# Mutating a minibinder against a YgjP-like metallopeptidase domain

The target is a YgjP-like metallopeptidase domain-containing protein from Coriobacteriia.

Target sequence: MPPEIVPIDDLEIVLTRKAIKNMHLRVKPPDGRIEVSAPLRLPLSTIRGFVREKRAWIEVQQQAIAASPRAEAAAATPEEVAAWKAVVAACVPPLIAAWEPIMGVRAGAIAYRNMKSRWGSCQPATGRICINVRLALYPPECLEYVVVHELCHLLERGHGPRFHALMDHFMPDWKARRAKLR

Starting binder sequence: ERTLEEKLAEFERAMQESMQIAGLPYYKMGFFKTFEEGKAYVKSLFERALENEDGLDRVLELFNQ

Folding the sequences together gives this model.
Amino acid sequence: MPPEIVPIDDLEIVLTRKAIKNMHLRVKPPDGRIEVSAPLRLPLSTIRGFVREKRAWIEVQQQAIAASPRAEAAAATPEEVAAWKAVVAACVPPLIAAWEPIMGVRAGAIAYRNMKSRWGSCQPATGRICINVRLALYPPECLEYVVVHELCHLLERGHGPRFHALMDHFMPDWKARRAKLR
Amino acid sequence: ERTLEEKLAEFERAMQESMQIAGLPYYKMGFFKTFEEGKAYVKSLFERALENEDGLDRVLELFNQ
Repeated sequence: MPPEIVPIDDLEIVLTRKAIKNMHLRVKPPDGRIEVSAPLRLPLSTIRGFVREKRAWIEVQQQAIAASPRAEAAAATPEEVAAWKAVVAACVPPLIAAWEPIMGVRAGAIAYRNMKSRWGSCQPATGRICINVRLALYPPECLEYVVVHELCHLLERGHGPRFHALMDHFMPDWKARRAKLR
Repeated sequence: ERTLEEKLAEFERAMQESMQIAGLPYYKMGFFKTFEEGKAYVKSLFERALENEDGLDRVLELFNQ
């Protein structure tokens, strides 16, 4: 079934009816949108009652999302983006210089961009690496992880077992660092 | 060519200007709670890079591209 907007008191939810047994309530980043997946025949009154019952939990989730790096990035001014770039751009050259001899690679040009859908990129043919300036909103070990990840694409283009073996070798805790970017 | 001290001073200037212009509280940047923690972290990155034979030259090359 296509999603629909359902008002409940002062809240708006996005309701999608599916062939499922149990209703699911989610509060989604970056705006704290309330999404409900419900059984095809579940009465709307039952859905409204459940959302009202969970109101306090919903508000806690929305407050946590509003304070998060994702929400800050979505609302950023050009001045904030420039500040993120200044921080990231100061850190990346020494990180690359430190990792290149360890990994046996050499990066090409480095670019810094405000990106919505990825943390970095690598063009293997040129060695051009792009780093997302939003990484300034996260712990610094996350930036180092992204730098090593993009340098690793100079050795292995895909994200398969070979790529993961290289990451395990060079940065054994890379999964823990990546988890902080979620 | 620039020395490590010159690049650290450039970073300090850029960080101060960015905080002043953007009005960002340090907690929004995620990296550090204070400006001094940021300076110490970046200095440690330079020190790591300089452990390599050509590290200073490479860092300066990457900054000047």

All structures and binding changes here are computed by a model, not measured.

## Ser18Gly

What happens when Ser18, in the binder's first helix, becomes glycine?

Predicted affinity is about unchanged, so the starting design remains the incumbent, the best design so far. Serine rests against the target's Ala83, whereas glycine only grazes it. That small contact seems to contribute little.

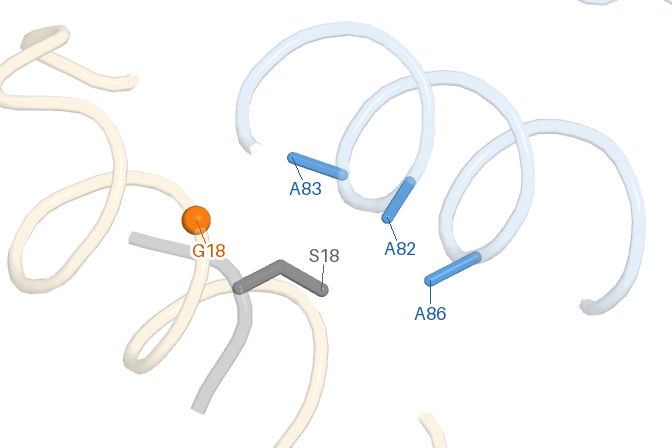
Ser18Gly near the target's Ala82, Ala83 and Ala86, with the old side chain gray, the new one orange and target residues blue. These views use one predicted model apiece and draw its polar contacts as dashes; the discussion ignores those that don't recur across predictions.

## Gly30Ile

How does isoleucine fare in place of the binder's loop residue Gly30?

It ties in silico and is not kept. Glycine skims the target's loop region from Ala136 to Pro139, while isoleucine settles against Pro139. There appears to be room for the side chain, but little reward.

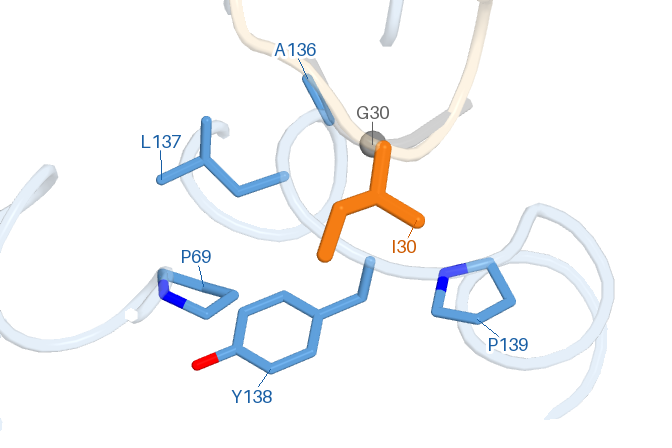
Gly30Ile beside the target's Pro69 and Ala136 to Pro139.

## Ala14Lys

What does lysine do at position 14 of the binder's first helix?

Predicted affinity increases, and this variant becomes the incumbent. Alanine brushes the target's Ala86, but lysine has no lasting contact with the target. The binder sits differently, and its Ile21 now meets the target's Val87. The benefit may come from this repositioning, since no contact made by the lysine explains it.

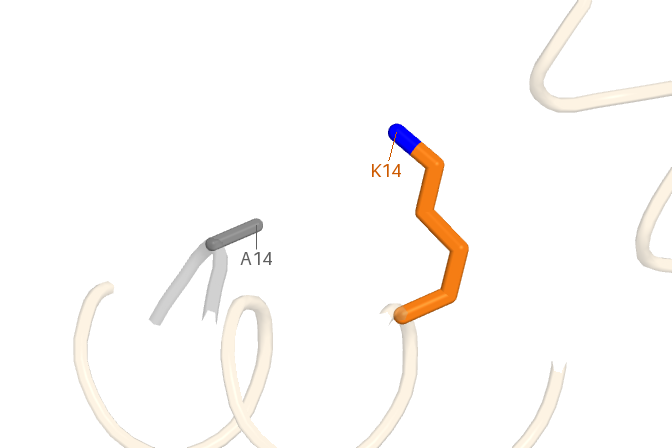
Ala14Lys, with the old binder overlaid on the new pose and no target residue near enough to draw.

## Phe46Ile

Can isoleucine stand in for Phe46 in the binder's second helix?

The variant underperforms in silico and is dropped. Both side chains lie against the target's Pro94, but a flat aromatic ring may cover proline better. Elsewhere, binder Leu24 and Phe31 gain contacts, while Ile21 leaves the target's Val87 and Ser18 loses its packing and hydrogen bond with the target's Ala90.

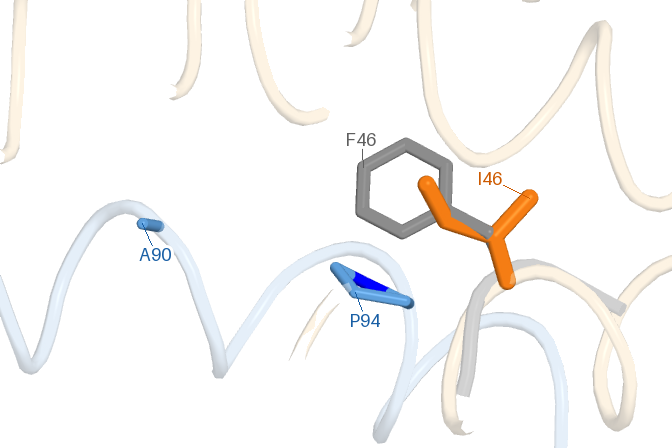
Phe46Ile with the target's Ala90 and Pro94.

## Gly30Tyr

What if the binder's Gly30 becomes tyrosine?

This mutation is expected to hurt binding and is set aside. Where glycine hardly touches the target, tyrosine lies against Pro69, Leu137, Tyr138 and Pro139, and its backbone hydrogen-bonds to that of Ala136. The added contacts do not explain the result. Since isoleucine is tolerated, the larger ring may strain the binder's loop.

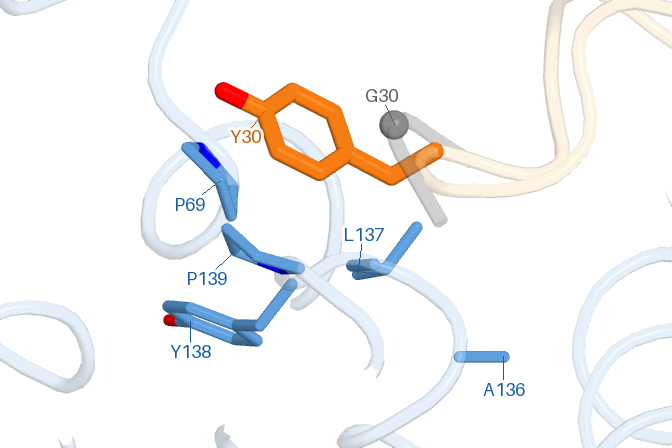
Gly30Tyr among the target's Pro69 and Ala136 to Pro139.

## Leu62Gly

What follows from replacing Leu62, in the binder's third helix, with glycine?

Predicted affinity decreases, and leucine stays. It covers the target's nonpolar Pro93 and Ile96, whereas glycine scarcely reaches Pro93. Binder Met29 also loses the target's Val87. Removing the side chain probably leaves a hydrophobic patch exposed, and glycine may loosen the helix.

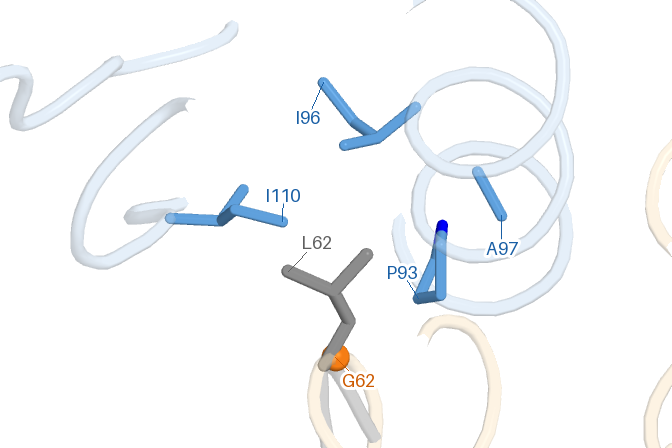
Leu62Gly facing the target's Pro93, Ile96, Ala97 and Ile110.

## Tyr41His

How does histidine compare with Tyr41 in the binder's second helix?

The two come out level in the prediction, so the incumbent holds. Tyrosine contacts the target's Cys91 and Pro140, and histidine keeps only Pro140. Binder Met29 also parts from the target's Trp84. A smaller ring against Pro140 seems sufficient.

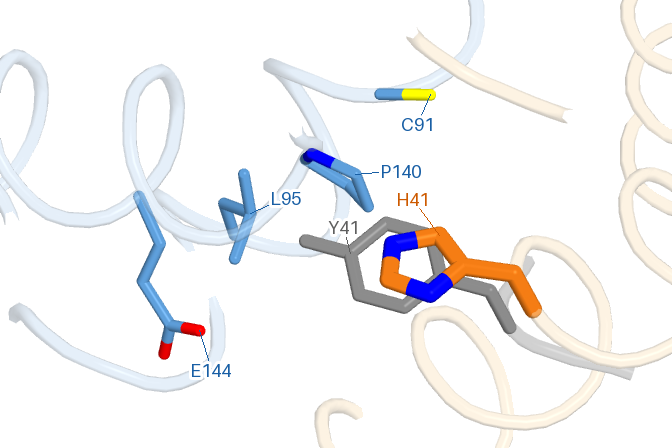
Tyr41His with the target's Cys91, Leu95, Pro140 and Glu144.

## Leu62Val

How does valine perform at the binder's position 62?

It comes out behind in the prediction and is discarded. Valine retains the target's Pro93 but trades Ile96 for Ile110. Binder Val59 gains a contact, while Ser18, Phe32 and Phe63 lose interactions. Both valine and glycine give up Ile96, which suggests that leucine's reach matters.

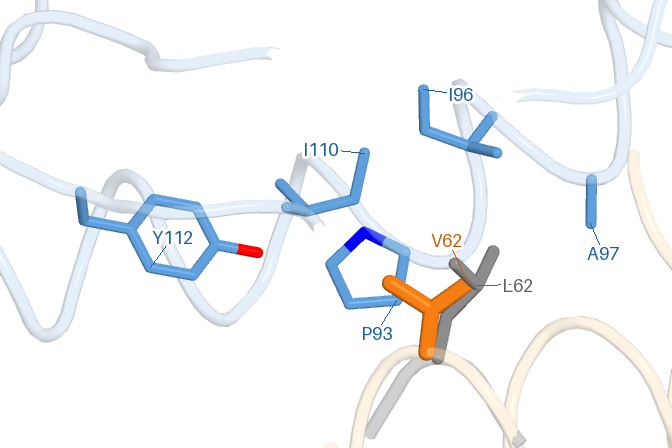
Leu62Val near the target's Pro93, Ile96, Ala97, Ile110 and Tyr112.

## Phe46Met

What is the effect of a flexible methionine in place of the binder's Phe46?

Predicted affinity decreases, so phenylalanine is retained. Methionine only glances off the target's Pro94, where the ring sits firmly. Binder Phe31 and Phe32 gain contacts, but Ser18 and Ile21 lose the same ones as with Phe46Ile. Both results suggest that hydrophobicity alone cannot replace the ring's shape.

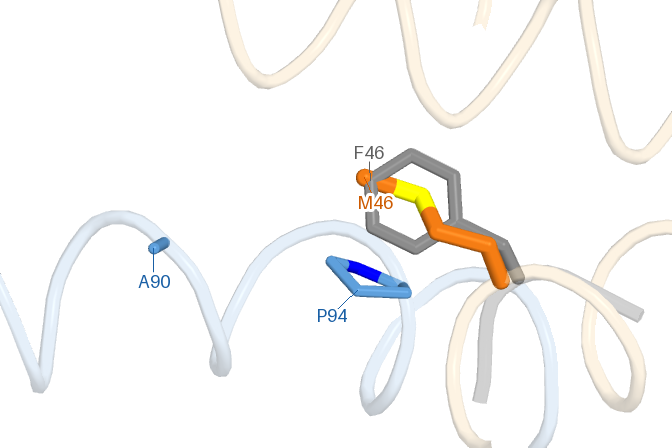
Phe46Met beside the target's Ala90 and Pro94.

## Leu24Ile

Does it matter whether position 24, in the binder's first helix, holds leucine or isoleucine?

Isoleucine underperforms in silico and is not adopted. Leucine has no consistent target contact, and isoleucine just brushes the target's Ala83. Binder Ser18 loses its hydrogen bond to the target's Ala90 backbone. Branching close to the backbone suits helices less well and may disturb this one.

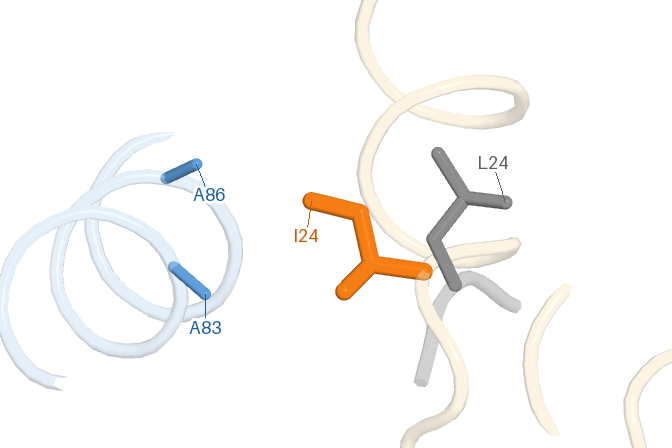
Leu24Ile near the target's Ala83 and Ala86.

## Val59Met

What happens when Val59, in the binder's third helix, becomes methionine?

The mutation is expected to hurt binding, and the incumbent stands. Valine lightly touches the target's Pro93, Pro94 and Ala97, while methionine presses against the prolines. Binder Ser18 again loses its hydrogen bond. The longer side chain may nudge the binder out of place.

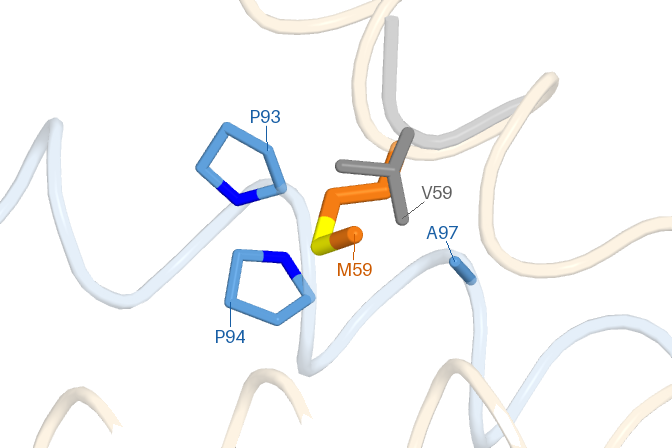
Val59Met opposite the target's Pro93, Pro94 and Ala97.

## Tyr41Glu

How does glutamate fare in place of the binder's Tyr41?

Predicted affinity decreases sharply, and tyrosine stays. Glutamate loses the target's Cys91 and hardly reaches Pro140. Histidine also gives up Cys91, without penalty, so the likelier causes are losing the ring against Pro140 and placing a negative charge by a nonpolar surface near the target's Glu144.

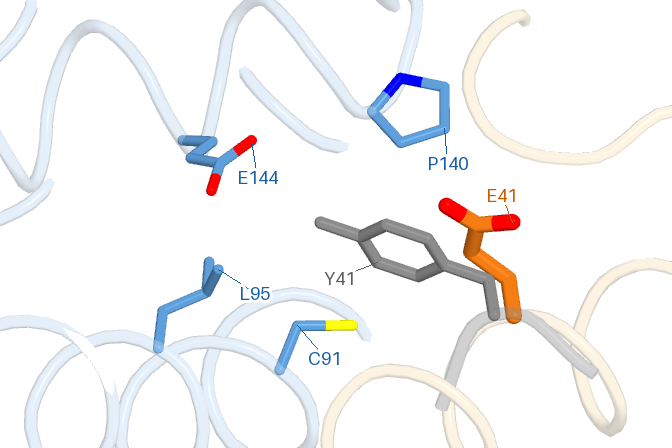
Tyr41Glu with the target's Cys91, Leu95, Pro140 and Glu144.

## Asn52Arg

What does arginine do in place of the binder's loop residue Asn52?

Predicted affinity holds about steady, and the mutation is not carried forward. Asparagine rests on the target's Pro101, and arginine extends this to Ala98 and Ile102. Its charge finds no salt-bridge partner, and the added packing may only offset the cost of immobilizing a long side chain.

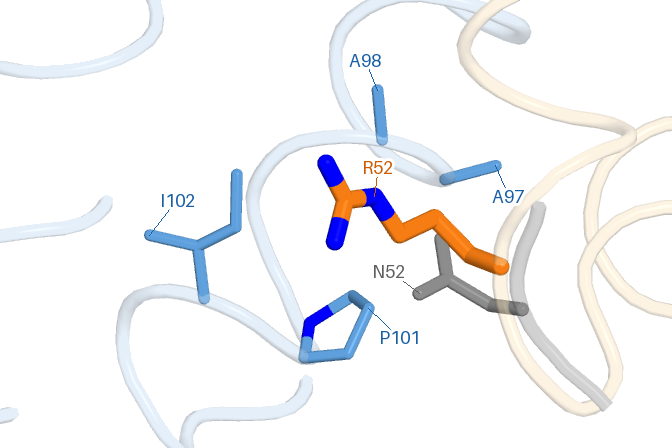
Asn52Arg near the target's Ala97, Ala98, Pro101 and Ile102.

## Pro25Phe

What if Pro25, in the binder's first helix, becomes phenylalanine?

The variant outperforms the incumbent in silico by a wide margin and replaces it, with Lys14 retained. Proline makes no stable target contact, whereas phenylalanine nestles against the target's Trp84, Val87 and Ala136.

Its neighbors rearrange. Binder Met29 gives up the target's Trp84 and Val87, and binder Phe31 trades Val87 for Leu137. Binder Ala22 reaches the target's Val87, and binder Tyr26 reaches Pro140. The ring probably fills this hydrophobic patch better than the side chains it displaces, and removing proline may also steady the helix.

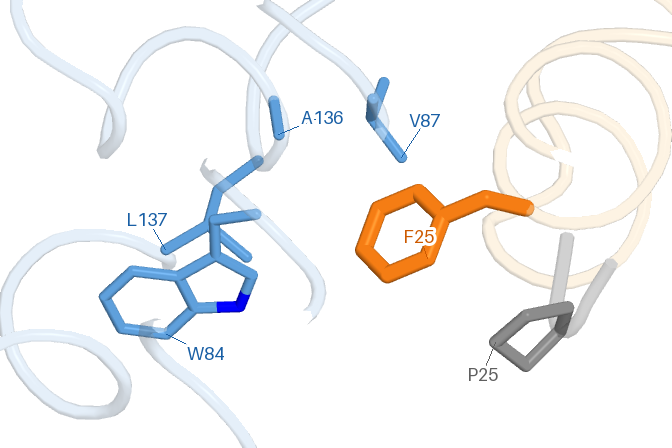
Pro25Phe, with the old binder overlaid on the new pose, beside the target's Trp84, Val87, Ala136 and Leu137.

## Tyr41Phe

What happens if the binder's Tyr41 loses its hydroxyl group?

Phenylalanine draws level in the prediction, so the incumbent is unchanged. Both rings lie on the target's Pro140, although binder Ala49 loses the target's Ala97. Together with histidine and glutamate, this suggests that the ring matters and the hydroxyl is dispensable.

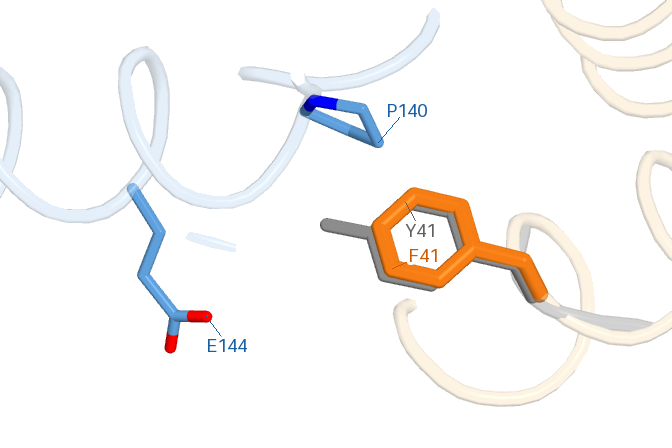
Tyr41Phe with the target's Pro140 and Glu144.

## Ile21Met

How does methionine compare with Ile21 in the binder's first helix?

It is expected neither to help nor to hurt binding, and isoleucine stays. Either hydrophobic side chain covers the target's Ala86 and Val87. Binder Ala49 loses the target's Ala97, and binder Ser18 loses its packing and hydrogen bond with Ala90. That bond is therefore unlikely to explain the earlier setbacks by itself.

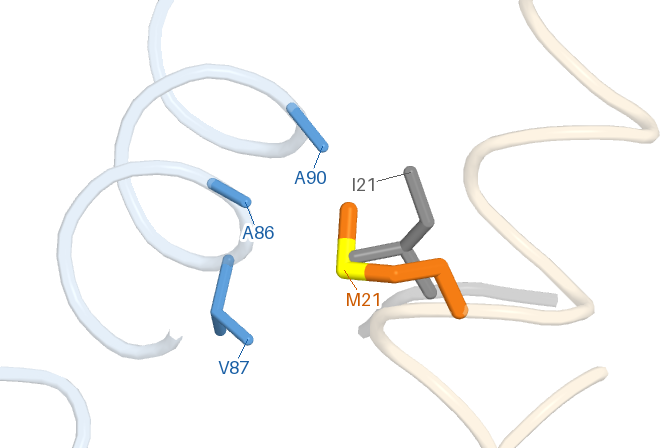
Ile21Met against the target's Ala86, Val87 and Ala90.

## Met29Arg

What comes of replacing Met29, in the binder's first helix, with arginine?

Predicted affinity is essentially the same, and the incumbent remains. Arginine preserves methionine's packing on the target's Leu137, adding a hydrogen bond to that residue's backbone and a salt bridge with the target's Glu72. These polar contacts may do no more than repay the cost of shedding water.

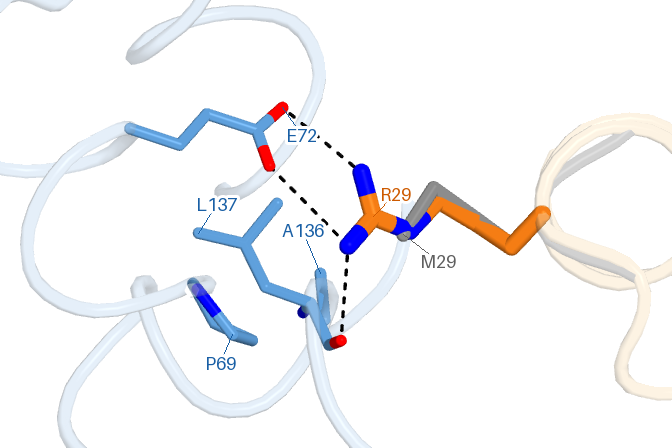
Met29Arg near the target's Pro69, Glu72, Ala136 and Leu137.

## The final design

The best design overall is Ala14Lys + Pro25Phe, which comes out far ahead of the start in the prediction and has a confidently modelled interface.

Final binder sequence: ERTLEEKLAEFERKMQESMQIAGLFYYKMGFFKTFEEGKAYVKSLFERALENEDGLDRVLELFNQ

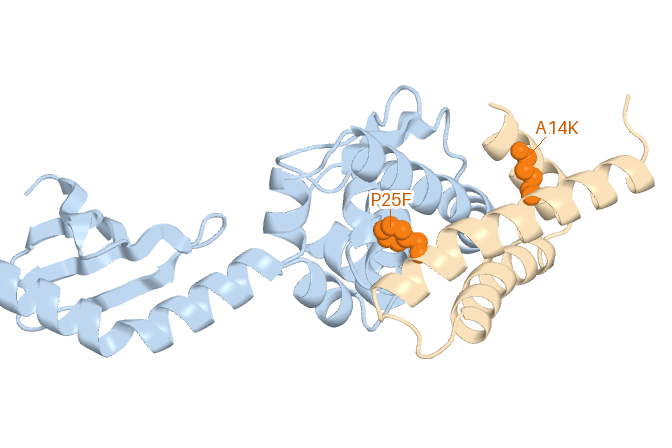
The final complex, with the target pale blue, the binder pale orange and the side chains that differ from the start as orange spheres.

## What this target wants from a binder

The predictions favor well-fitted hydrophobic side chains on a proline-rich surface. On the binder, that means phenylalanine at 25 for the target's Trp84, Val87 and Ala136, phenylalanine at 46 for Pro94, a ring at 41 for Pro140, and leucine at 62 for Pro93 and Ile96. Position 21 accepts isoleucine or methionine, and lysine at 14 seems to help indirectly.

Binder Tyr26, Phe31, Phe32, Leu45 and Phe63 add further packing, while binder Arg48, Arg58 and Glu61 pair with the target's Glu144, Glu100 and Arg106, respectively. None of these is mutated, so their individual importance is untested.

The predictions disfavor glutamate at binder position 41, shorter side chains at 62, aliphatic replacements at 46, tyrosine at 30, methionine at 59 and isoleucine at 24. Extra contacts alone, such as those of arginine at 29 or 52, bring no predicted gain.